User: The target is a putative ATP-dependent zinc protease domain-containing protein from Actinomycetota.

Target sequence: MNSLEPIGWREWVALPEFDVPWTKAKIDTGARTSSLHAEEIEVHGDRVQFTITPWQGSELDSVRVDADVLEWRIVRSSSGYAEERPTILTDITIRDRSLPIELTLTQRHQMGFRMLVGREAIRTTFLVDPSRSYLGARPPKELRKRNRVSDEDE

Starting nanobody, numbered sequentially: QVQLVESGGGSVQAGGSLRLSCAASGSTLSDYNVGWFRQAPGKEREGVAALKTRTGRTYYANSVKGRFTVSLDNAKNTVYLQMNSLKPEDTALYYCAATVLFSRNMLSVSLYDYWGQGTQVTVSA

Here is the predicted structure of the unmutated complex.
Amino acid sequence: MNSLEPIGWREWVALPEFDVPWTKAKIDTGARTSSLHAEEIEVHGDRVQFTITPWQGSELDSVRVDADVLEWRIVRSSSGYAEERPTILTDITIRDRSLPIELTLTQRHQMGFRMLVGREAIRTTFLVDPSRSYLGARPPKELRKRNRVSDEDE
Amino acid sequence: QVQLVESGGGSVQAGGSLRLSCAASGSTLSDYNVGWFRQAPGKEREGVAALKTRTGRTYYANSVKGRFTVSLDNAKNTVYLQMNSLKPEDTALYYCAATVLFSRNMLSVSLYDYWGQGTQVTVSA
């Protein structure tokens, strides 16, 4: 049995295939799969284009992505409204581990987090410590200032 | 708008080497992701190599891995494709292309918006 590495209930993560080295994520064990707030989602057949804006407080470092749609999934809001959303396959880096994830794209954000990491992404690799935050690497201080990252997210 | 001009093609015997150049004007290549593509007569255009200029990450078709190397010279605003151990099946018209898009599959033709005119590579047995 491999020992699970601890992570906090929130972490700075990377999406290396899309050249996003830093984005803030909530580790959401109540969700099976991961999701990302994406802007300007445009579906063309089996492909989707969308914009990732990695920082909560700025639009800097945004990237426009083109990806294959893996499948369509029903996503329910807290109000119970259901939508069909595209899901893509990509890698996520948490701490020093890069792992494949299925990532559902949504235009509805969770308060304070554009990225939610579901239990499928972590279940064989990480153990979540709900009393801790940001156990992995953090953005350099200059980037946090430039992008108005709050002191709470340091 | 970026304009791309390929050069360095020619004829070479199997086992030989060539270096292709893709010179850009109108924009800085470091603002783009760049790919090399090829098309043999009667075949569809296929991805050969790609470079994400922001990070330096590279991609290669299985048929050329270990033999071809893509690189960027920012000062000359030029991307190179070094082709070693050439085989007759590498004979094709080679194109340079650029895109602002990021994707898992950087060798997809449909990803790229800007194309050069092509340069011919002929490898004889």
């Amino acid at each position: 049995m491999n020992s699970l590495e601890p992570i906090g209930w929130r972490e700075w993560v990377a999406l290396p295939e899309f050249d996003v080295p830093w984005t803030k994520a909530k580790i959401d064990t109540g969700a099976r799969t991961s999701s990302l707030h994406a802007e300007e989602i445009e579906v063309h057949g089996d492909r989707v284009q969308f914009t990732i804006t990695p920082w909560q407080g700025s639009e800097l470092d945004s990237v426009r992505v083109d990806a294959d749609v893996l499948e369509w999934r029903i996503v329910r809001s807290s109000s119970g409204y259901a939508e069909e959303r595209p899901t893509i396959l990509t890698d996520i880096t948490i701490r020093d581990r890069s792992l494949p994830i299925e990532l559902t794209l949504t235009q509805r954000h969770q308060m304070g987090f554009r990225m939610l990491v579901g239990r499928e992404a972590i279940r064989t690799t990480f153990l979540v410590d709900p009393s801790r935050s940001y156990l992995g690497a953090r953005p350099p201080k200059e980037l946090r200032k430039r992008n108005r990252v709050s002191d709470e997210d340091e | 708008q970026v304009q791309l001009v390929e050069s360095g093609g020619g004829s070479v015997q199997a086992g030989g080497s060539l270096r292709l150049s893709c010179a850009a004007s109108g924009s800085t290549l470091s603002d783009y992701n760049v790919g090399w593509f090829r098309q043999a007569p009667g075949k569809e255009r296929e991805g050969v190599a790609a470079l994400k200029t922001r990070t330096g990450r590279t991609y290669y078709a299985n048929s050329v891995k270990g033999r071809f190397t893509v690189s960027l010279d920012n000062a000359k605003n030029t991307v190179y494709l070094q082709m070693n151990s050439l085989k007759p099946e590498d004979t094709a018209l080679y194109y340079c292309a650029a895109t602002v898009l990021f994707s898992r599959n950087m060798l997809s033709v449909s990803l790229y918006d800007y194309w050069g005119q092509g340069t011919q590579v002929t490898v004889s047995a």

Expert: The structures and outcomes here are all computed predictions, and none is an experimental measurement.

User: What does arginine in place of the binder's Ser103, in CDR3, do?

Expert: It is predicted to be harmful. Serine hydrogen-bonds to the backbone of the target's Asp66, whereas the arginine variant cannot be placed reliably on the target. A long side chain may not fit so close to that backbone.

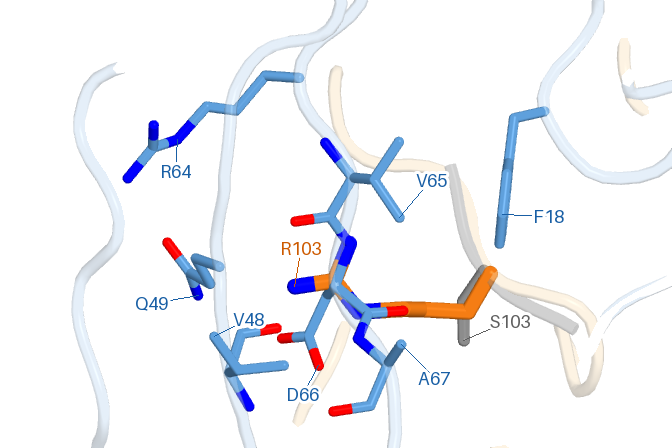
Arginine in place of Ser103, overlaid on the starting pose near the target's Arg64, Val65 and Asp66, with the old side chain gray, the new one orange and target residues blue. Dashes in these pictures mark polar contacts in a single prediction; a bond that most other predictions lack is treated as absent in the text.

User: And tyrosine in place of Lys52, in CDR2?

Expert: Predicted affinity falls. Lysine donates a hydrogen bond to the target's Glu17 backbone and lies against Asp19. Tyrosine yields no trustworthy complex, perhaps because a rigid, neutral ring suits this acidic loop poorly.

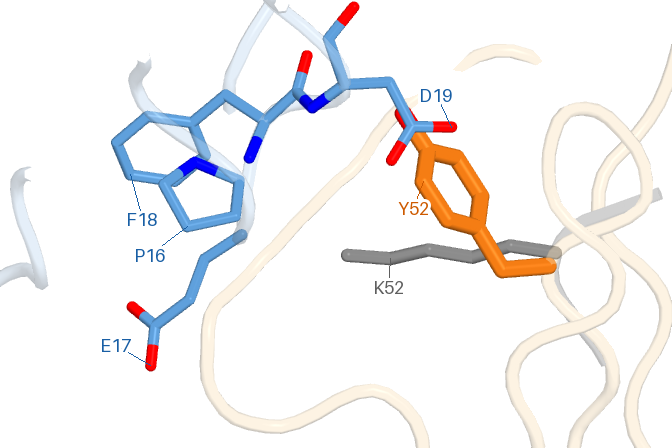
Tyrosine in place of Lys52, overlaid on the starting pose beside the target's Glu17 and Asp19.

User: How about threonine in place of Phe102, in CDR3?

Expert: This is predicted to boost binding greatly, and the variant becomes the current lead. Phenylalanine rests against the target's Phe18, Asp19 and Val63. Threonine keeps Phe18 and Val63, adds Val65 and hydrogen-bonds to Asp19, while the main chain still pairs with the target strand at Arg64 and Asp66. The likely advantage is a polar partner for the aspartate that still offers the greasy residues some carbon.

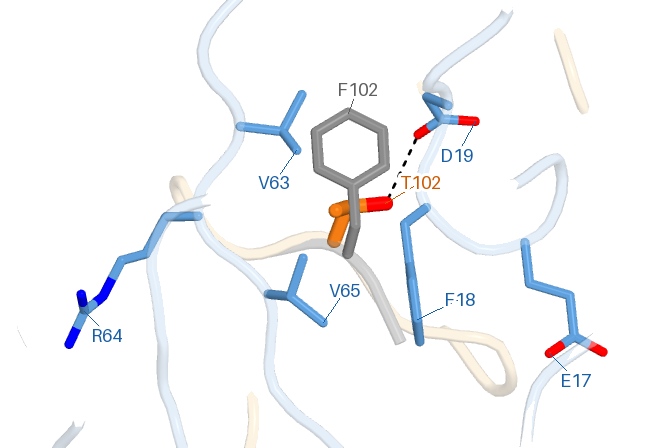
Threonine in place of Phe102, with the target's Phe18, Asp19, Val63 and Val65.

User: What about asparagine in place of Lys52?

Expert: It is predicted to be very damaging. In the current lead, the lysine forms a salt bridge with the target's Asp19 as well as its bond to the Glu17 backbone. Asparagine gives no dependable pose, and probably lacks both the reach and the charge required.

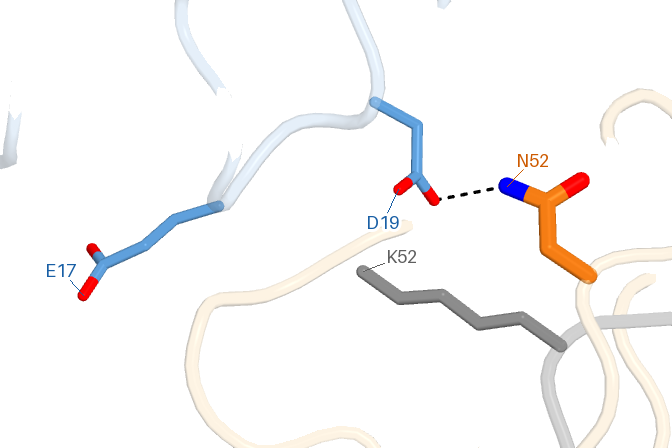
Asparagine in place of Lys52, with the target's Glu17 and Asp19.

User: Suppose CDR3 takes histidine in place of Leu101 and leucine in place of Arg104?

Expert: Predicted affinity falls sharply. Leu101 lies across the target's Gln49, Arg64 and Asp66, and Arg104 makes a salt bridge with Glu17. The variant has no reliable placement. It gives up both a nonpolar side chain and a charge pair, and either could be responsible.

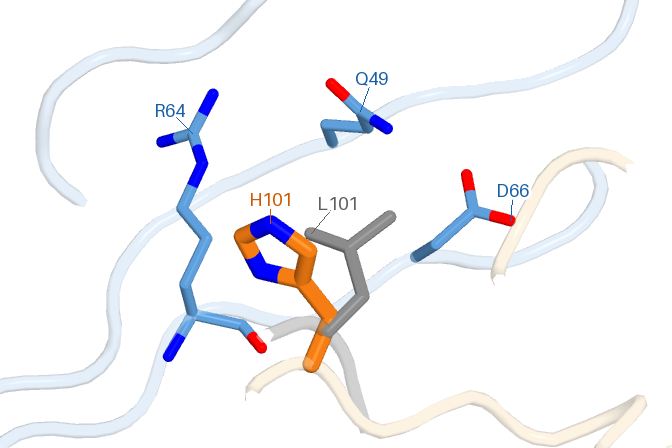
Histidine in place of Leu101, with the target's Gln49, Arg64 and Asp66.

User: What happens with asparagine in place of Ser103?

Expert: The variant is predicted to bind much more weakly. Serine's bond to the target's Asp66 backbone gives way to an uncertain pose. Asparagine can also donate hydrogen bonds, so this result and the arginine one suggest that serine's small size and geometry matter.

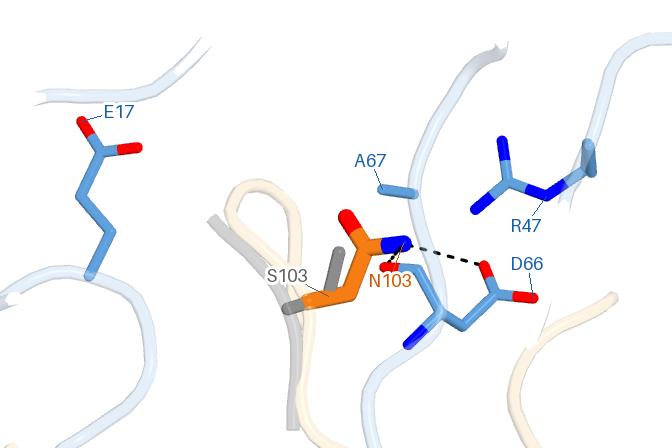
Asparagine in place of Ser103, with the target's Arg47, Asp66 and Ala67.

User: And histidine in place of Thr102?

Expert: It is predicted to be tolerated, with no clear gain, so threonine stays. Histidine loses contact with the target's Phe18 and Val65 but keeps Val63, the backbone pairing and the hydrogen bond to Asp19. Since a ring fits here, phenylalanine's shortcoming may be its inability to make that bond.

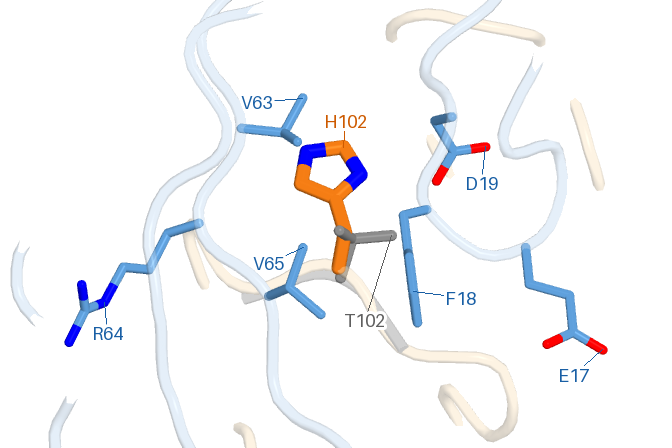
Histidine in place of Thr102, with the target's Phe18, Asp19, Val63 and Val65.

User: What does asparagine in place of Arg104 do?

Expert: Predicted affinity holds about level, and the current lead stands. The salt bridge to the target's Glu17 goes, but asparagine touches Glu17, Phe18 and Ala67 and hydrogen-bonds to the Leu89 backbone. Elsewhere, the binder's Thr102 gains a bond to the Glu17 backbone, while its Thr55 leaves Asp19 and its Leu101 leaves Gln49 and Asp66. Gains and losses seem to cancel.

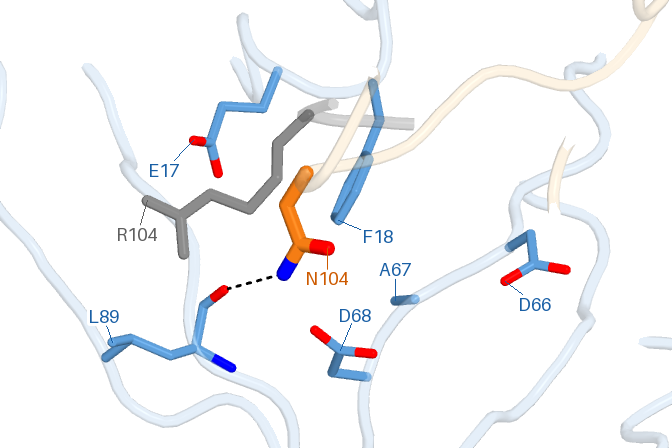
Asparagine in place of Arg104, with the target's Glu17, Phe18, Ala67 and Leu89.

User: How about glutamate in place of Arg57, in CDR2, with histidine in place of Leu111, in CDR3?

Expert: Together they are predicted to be very harmful. Arg57 hydrogen-bonds to the target's Pro16 backbone and Leu111 sits against Asp66, but the variant finds no convincing pose. Glutamate might be repelled by the acidic loop, or histidine might fit badly, and the two effects cannot be separated.

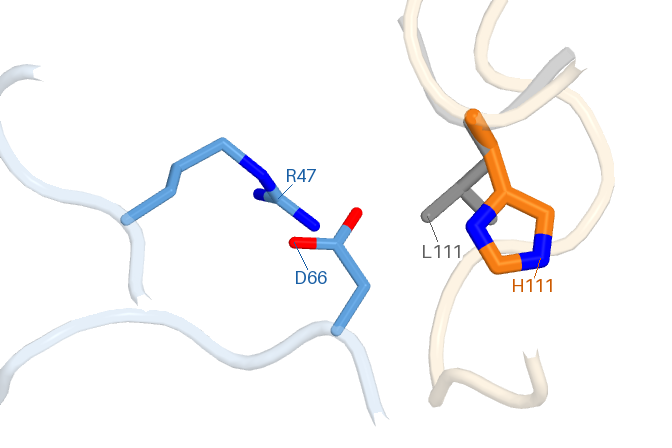
Histidine in place of Leu111, with the target's Arg47 and Asp66.

User: And serine in place of Asp31, in CDR1, with lysine in place of Arg104?

Expert: Predicted affinity rises, making this the current lead. Neither residue at position 31 touches the target consistently. Lysine stays against the target's Glu17 and, in this model, trades arginine's salt bridge for a hydrogen bond to the Leu89 backbone. That bond may help, as may shedding a negative charge when facing an acidic site, but neither mutation can take the credit alone.

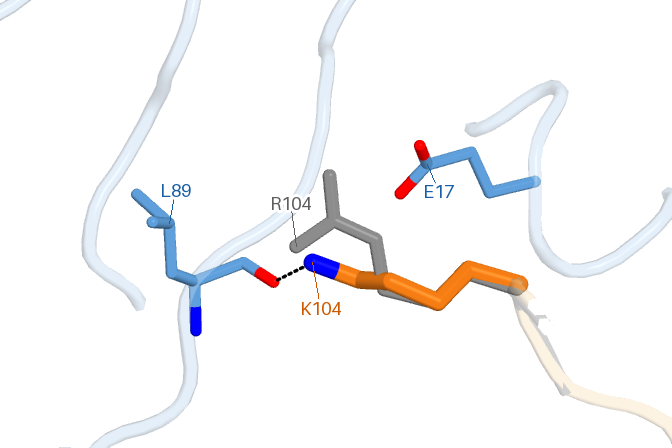
Lysine in place of Arg104, with the target's Glu17 and Leu89.

User: What about alanine in place of Arg57?

Expert: It is predicted to be harmless, though it is not carried forward. In the current lead, the arginine only grazes the target's Pro16, and alanine makes no lasting contact. The side chain seems dispensable, although that does not show that glutamate would be acceptable.

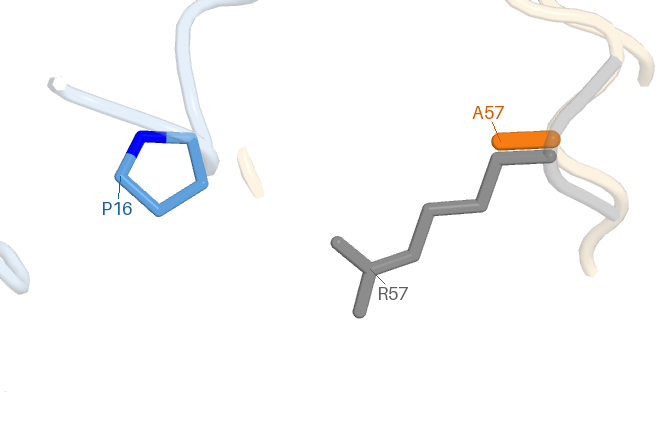
Alanine in place of Arg57, with the target's Pro16.

User: And phenylalanine in place of Leu101?

Expert: The variant is predicted to bind about as tightly, so leucine remains. The ring covers the target's Gln49, Arg64 and Asp66, as leucine does, and also reaches Val65. Either nonpolar side chain can apparently lie along the carbon portions of these polar residues.

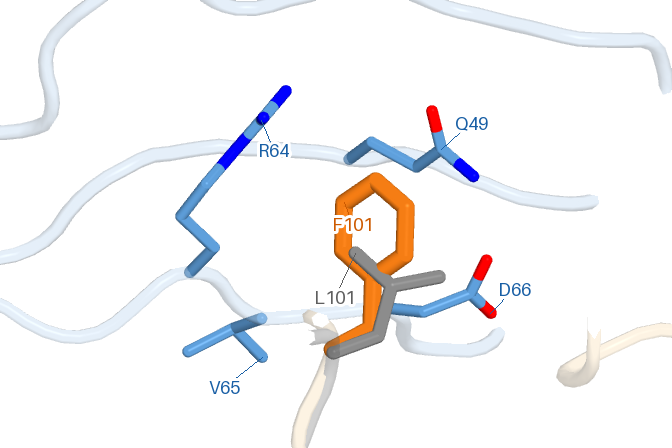
Phenylalanine in place of Leu101, with the target's Gln49, Arg64, Val65 and Asp66.

User: What does histidine in place of Thr102 do in the current lead?

Expert: Again it is predicted to be tolerated, and threonine is kept. Here threonine touches the target's Phe18 and Val65, while histidine touches Phe18, Asp19 and Val63. Both retain the Asp19 hydrogen bond and backbone pairing, which seem more important than the exact packing.

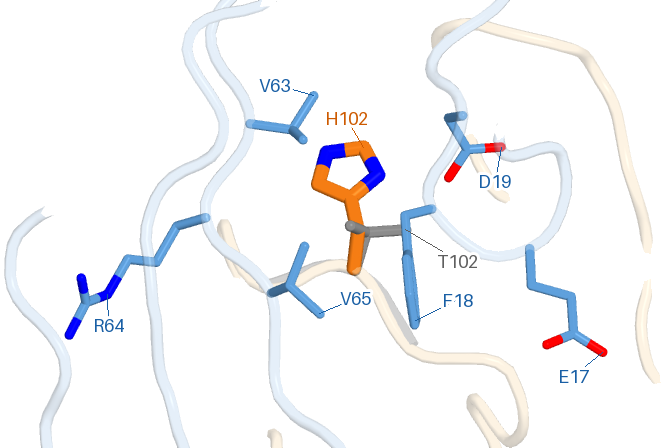
Histidine in place of Thr102, with the target's Phe18, Asp19, Val63 and Val65.

User: Suppose CDR3 has alanine in place of Leu101 and threonine in place of Ser110?

Expert: The pair is predicted to diminish binding severely, and no credible complex emerges. Alanine is probably too short to cover the target's Gln49, Arg64 and Asp66 as leucine does. Ser110 has no consistent target contact, but threonine could alter the loop's shape, so the cause remains open.

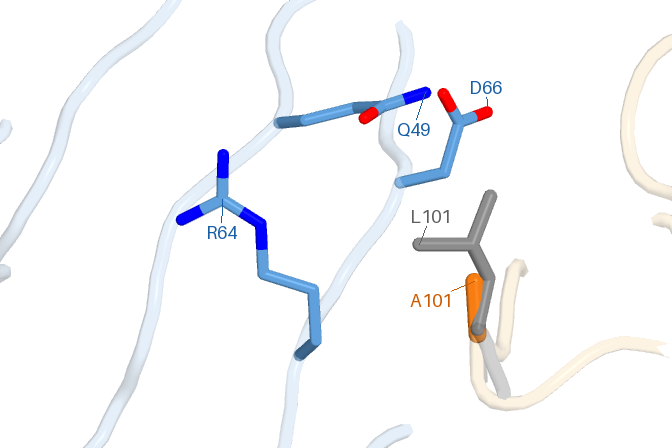
Alanine in place of Leu101, overlaid on the earlier pose beside the target's Gln49, Arg64 and Asp66.

User: How about lysine in place of Val100, also in CDR3?

Expert: This is predicted to be advantageous, and it becomes the current lead. Valine and lysine both merely brush the target's Arg64, so the contacts do not explain the gain. Longer-range attraction to the acidic site is one possibility.

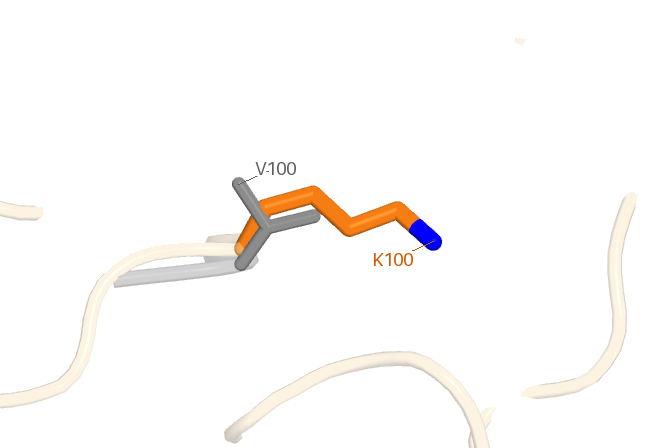
Lysine in place of Val100, with no target residue near enough to be drawn.

User: And glycine in place of Lys104?

Expert: Predicted affinity falls steeply. In the current lead, this lysine makes both a salt bridge with the target's Glu17 and a hydrogen bond to the Leu89 backbone. The glycine variant has no well-defined pose. Removing the side chain forfeits those interactions and may also loosen CDR3.

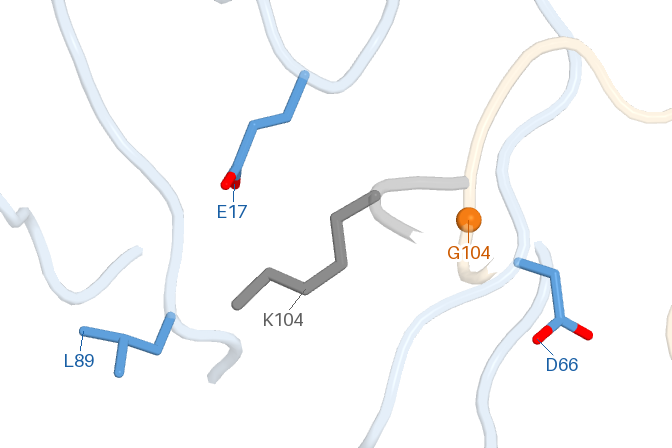
Glycine in place of Lys104, overlaid on the earlier pose beside the target's Glu17, Asp66 and Leu89.

User: What about arginine in place of Lys52?

Expert: The variant is predicted to bind more weakly. Arginine preserves the bond to the target's Glu17 backbone and the salt bridge with Asp19. However, the binder's Thr102 loses its Asp19 hydrogen bond and its Val65 contact, while Ser103 gains contact with Asp66. The bulkier charged group may disturb how the two binder loops share Asp19.

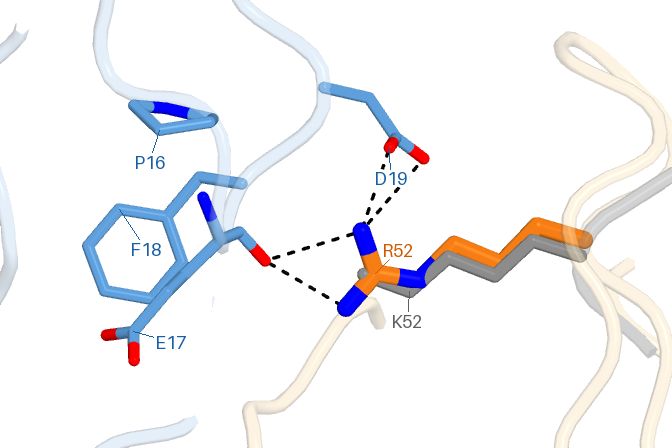
Arginine in place of Lys52, with the target's Glu17, Phe18 and Asp19.

User: And tryptophan in place of Leu101?

Expert: It is predicted to be very damaging. Leucine here touches the target's Gln49 and Arg64, and tryptophan adds Val65 and Asp66, so lost contacts are not the explanation. Phenylalanine is tolerated against those same residues, suggesting that the larger ring system is too bulky.

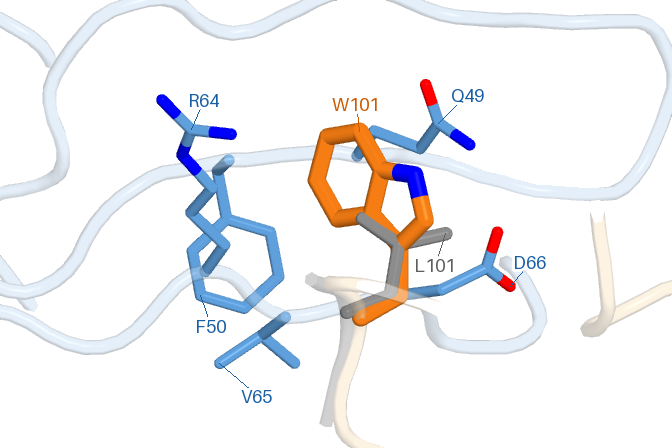
Tryptophan in place of Leu101, with the target's Gln49, Arg64, Val65 and Asp66.

User: Which design comes out best overall?

Expert: It carries serine in place of Asp31, lysine in place of Val100, threonine in place of Phe102 and lysine in place of Arg104. It is predicted to bind far more tightly than the starting nanobody, with a confidently modelled interface.

Final sequence: QVQLVESGGGSVQAGGSLRLSCAASGSTLSSYNVGWFRQAPGKEREGVAALKTRTGRTYYANSVKGRFTVSLDNAKNTVYLQMNSLKPEDTALYYCAATKLTSKNMLSVSLYDYWGQGTQVTVSA

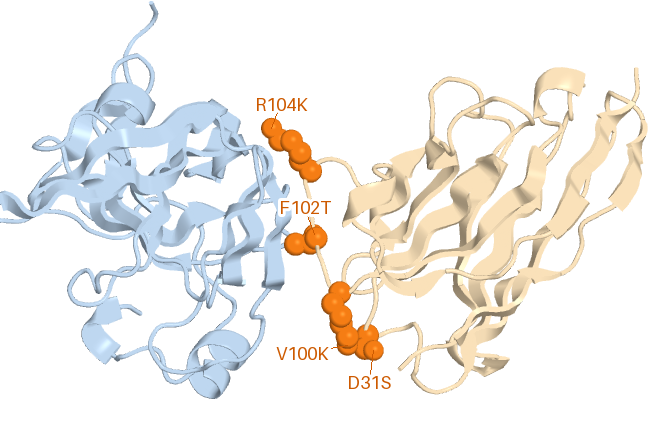
The final complex, with the target pale blue, the binder pale orange and side chains that differ from the start as orange spheres.

User: What does this target want from a binder?

Expert: The predictions favor a CDR3 whose backbone pairs with the target strand at Arg64 and Asp66. Binder position 102 makes that pairing and does best with threonine or histidine, which can hydrogen-bond to the target's Asp19. On either side, position 101 suits leucine or phenylalanine, and position 103 suits a small serine bonded to the Asp66 backbone.

Around the target's acidic loop, they favor lysine at binder position 52 and a polar hydrogen-bond donor at 104, where lysine reaches Glu17 and Leu89, and arginine or asparagine also serves. Lysine at 100 helps for unclear reasons. The binder's Arg54, Thr55 and Leu111 also contact the target, though none is changed on its own.

The predictions argue against replacing Lys52, even with arginine, against enlarging Ser103, and against tryptophan at 101, phenylalanine at 102 or glycine at 104.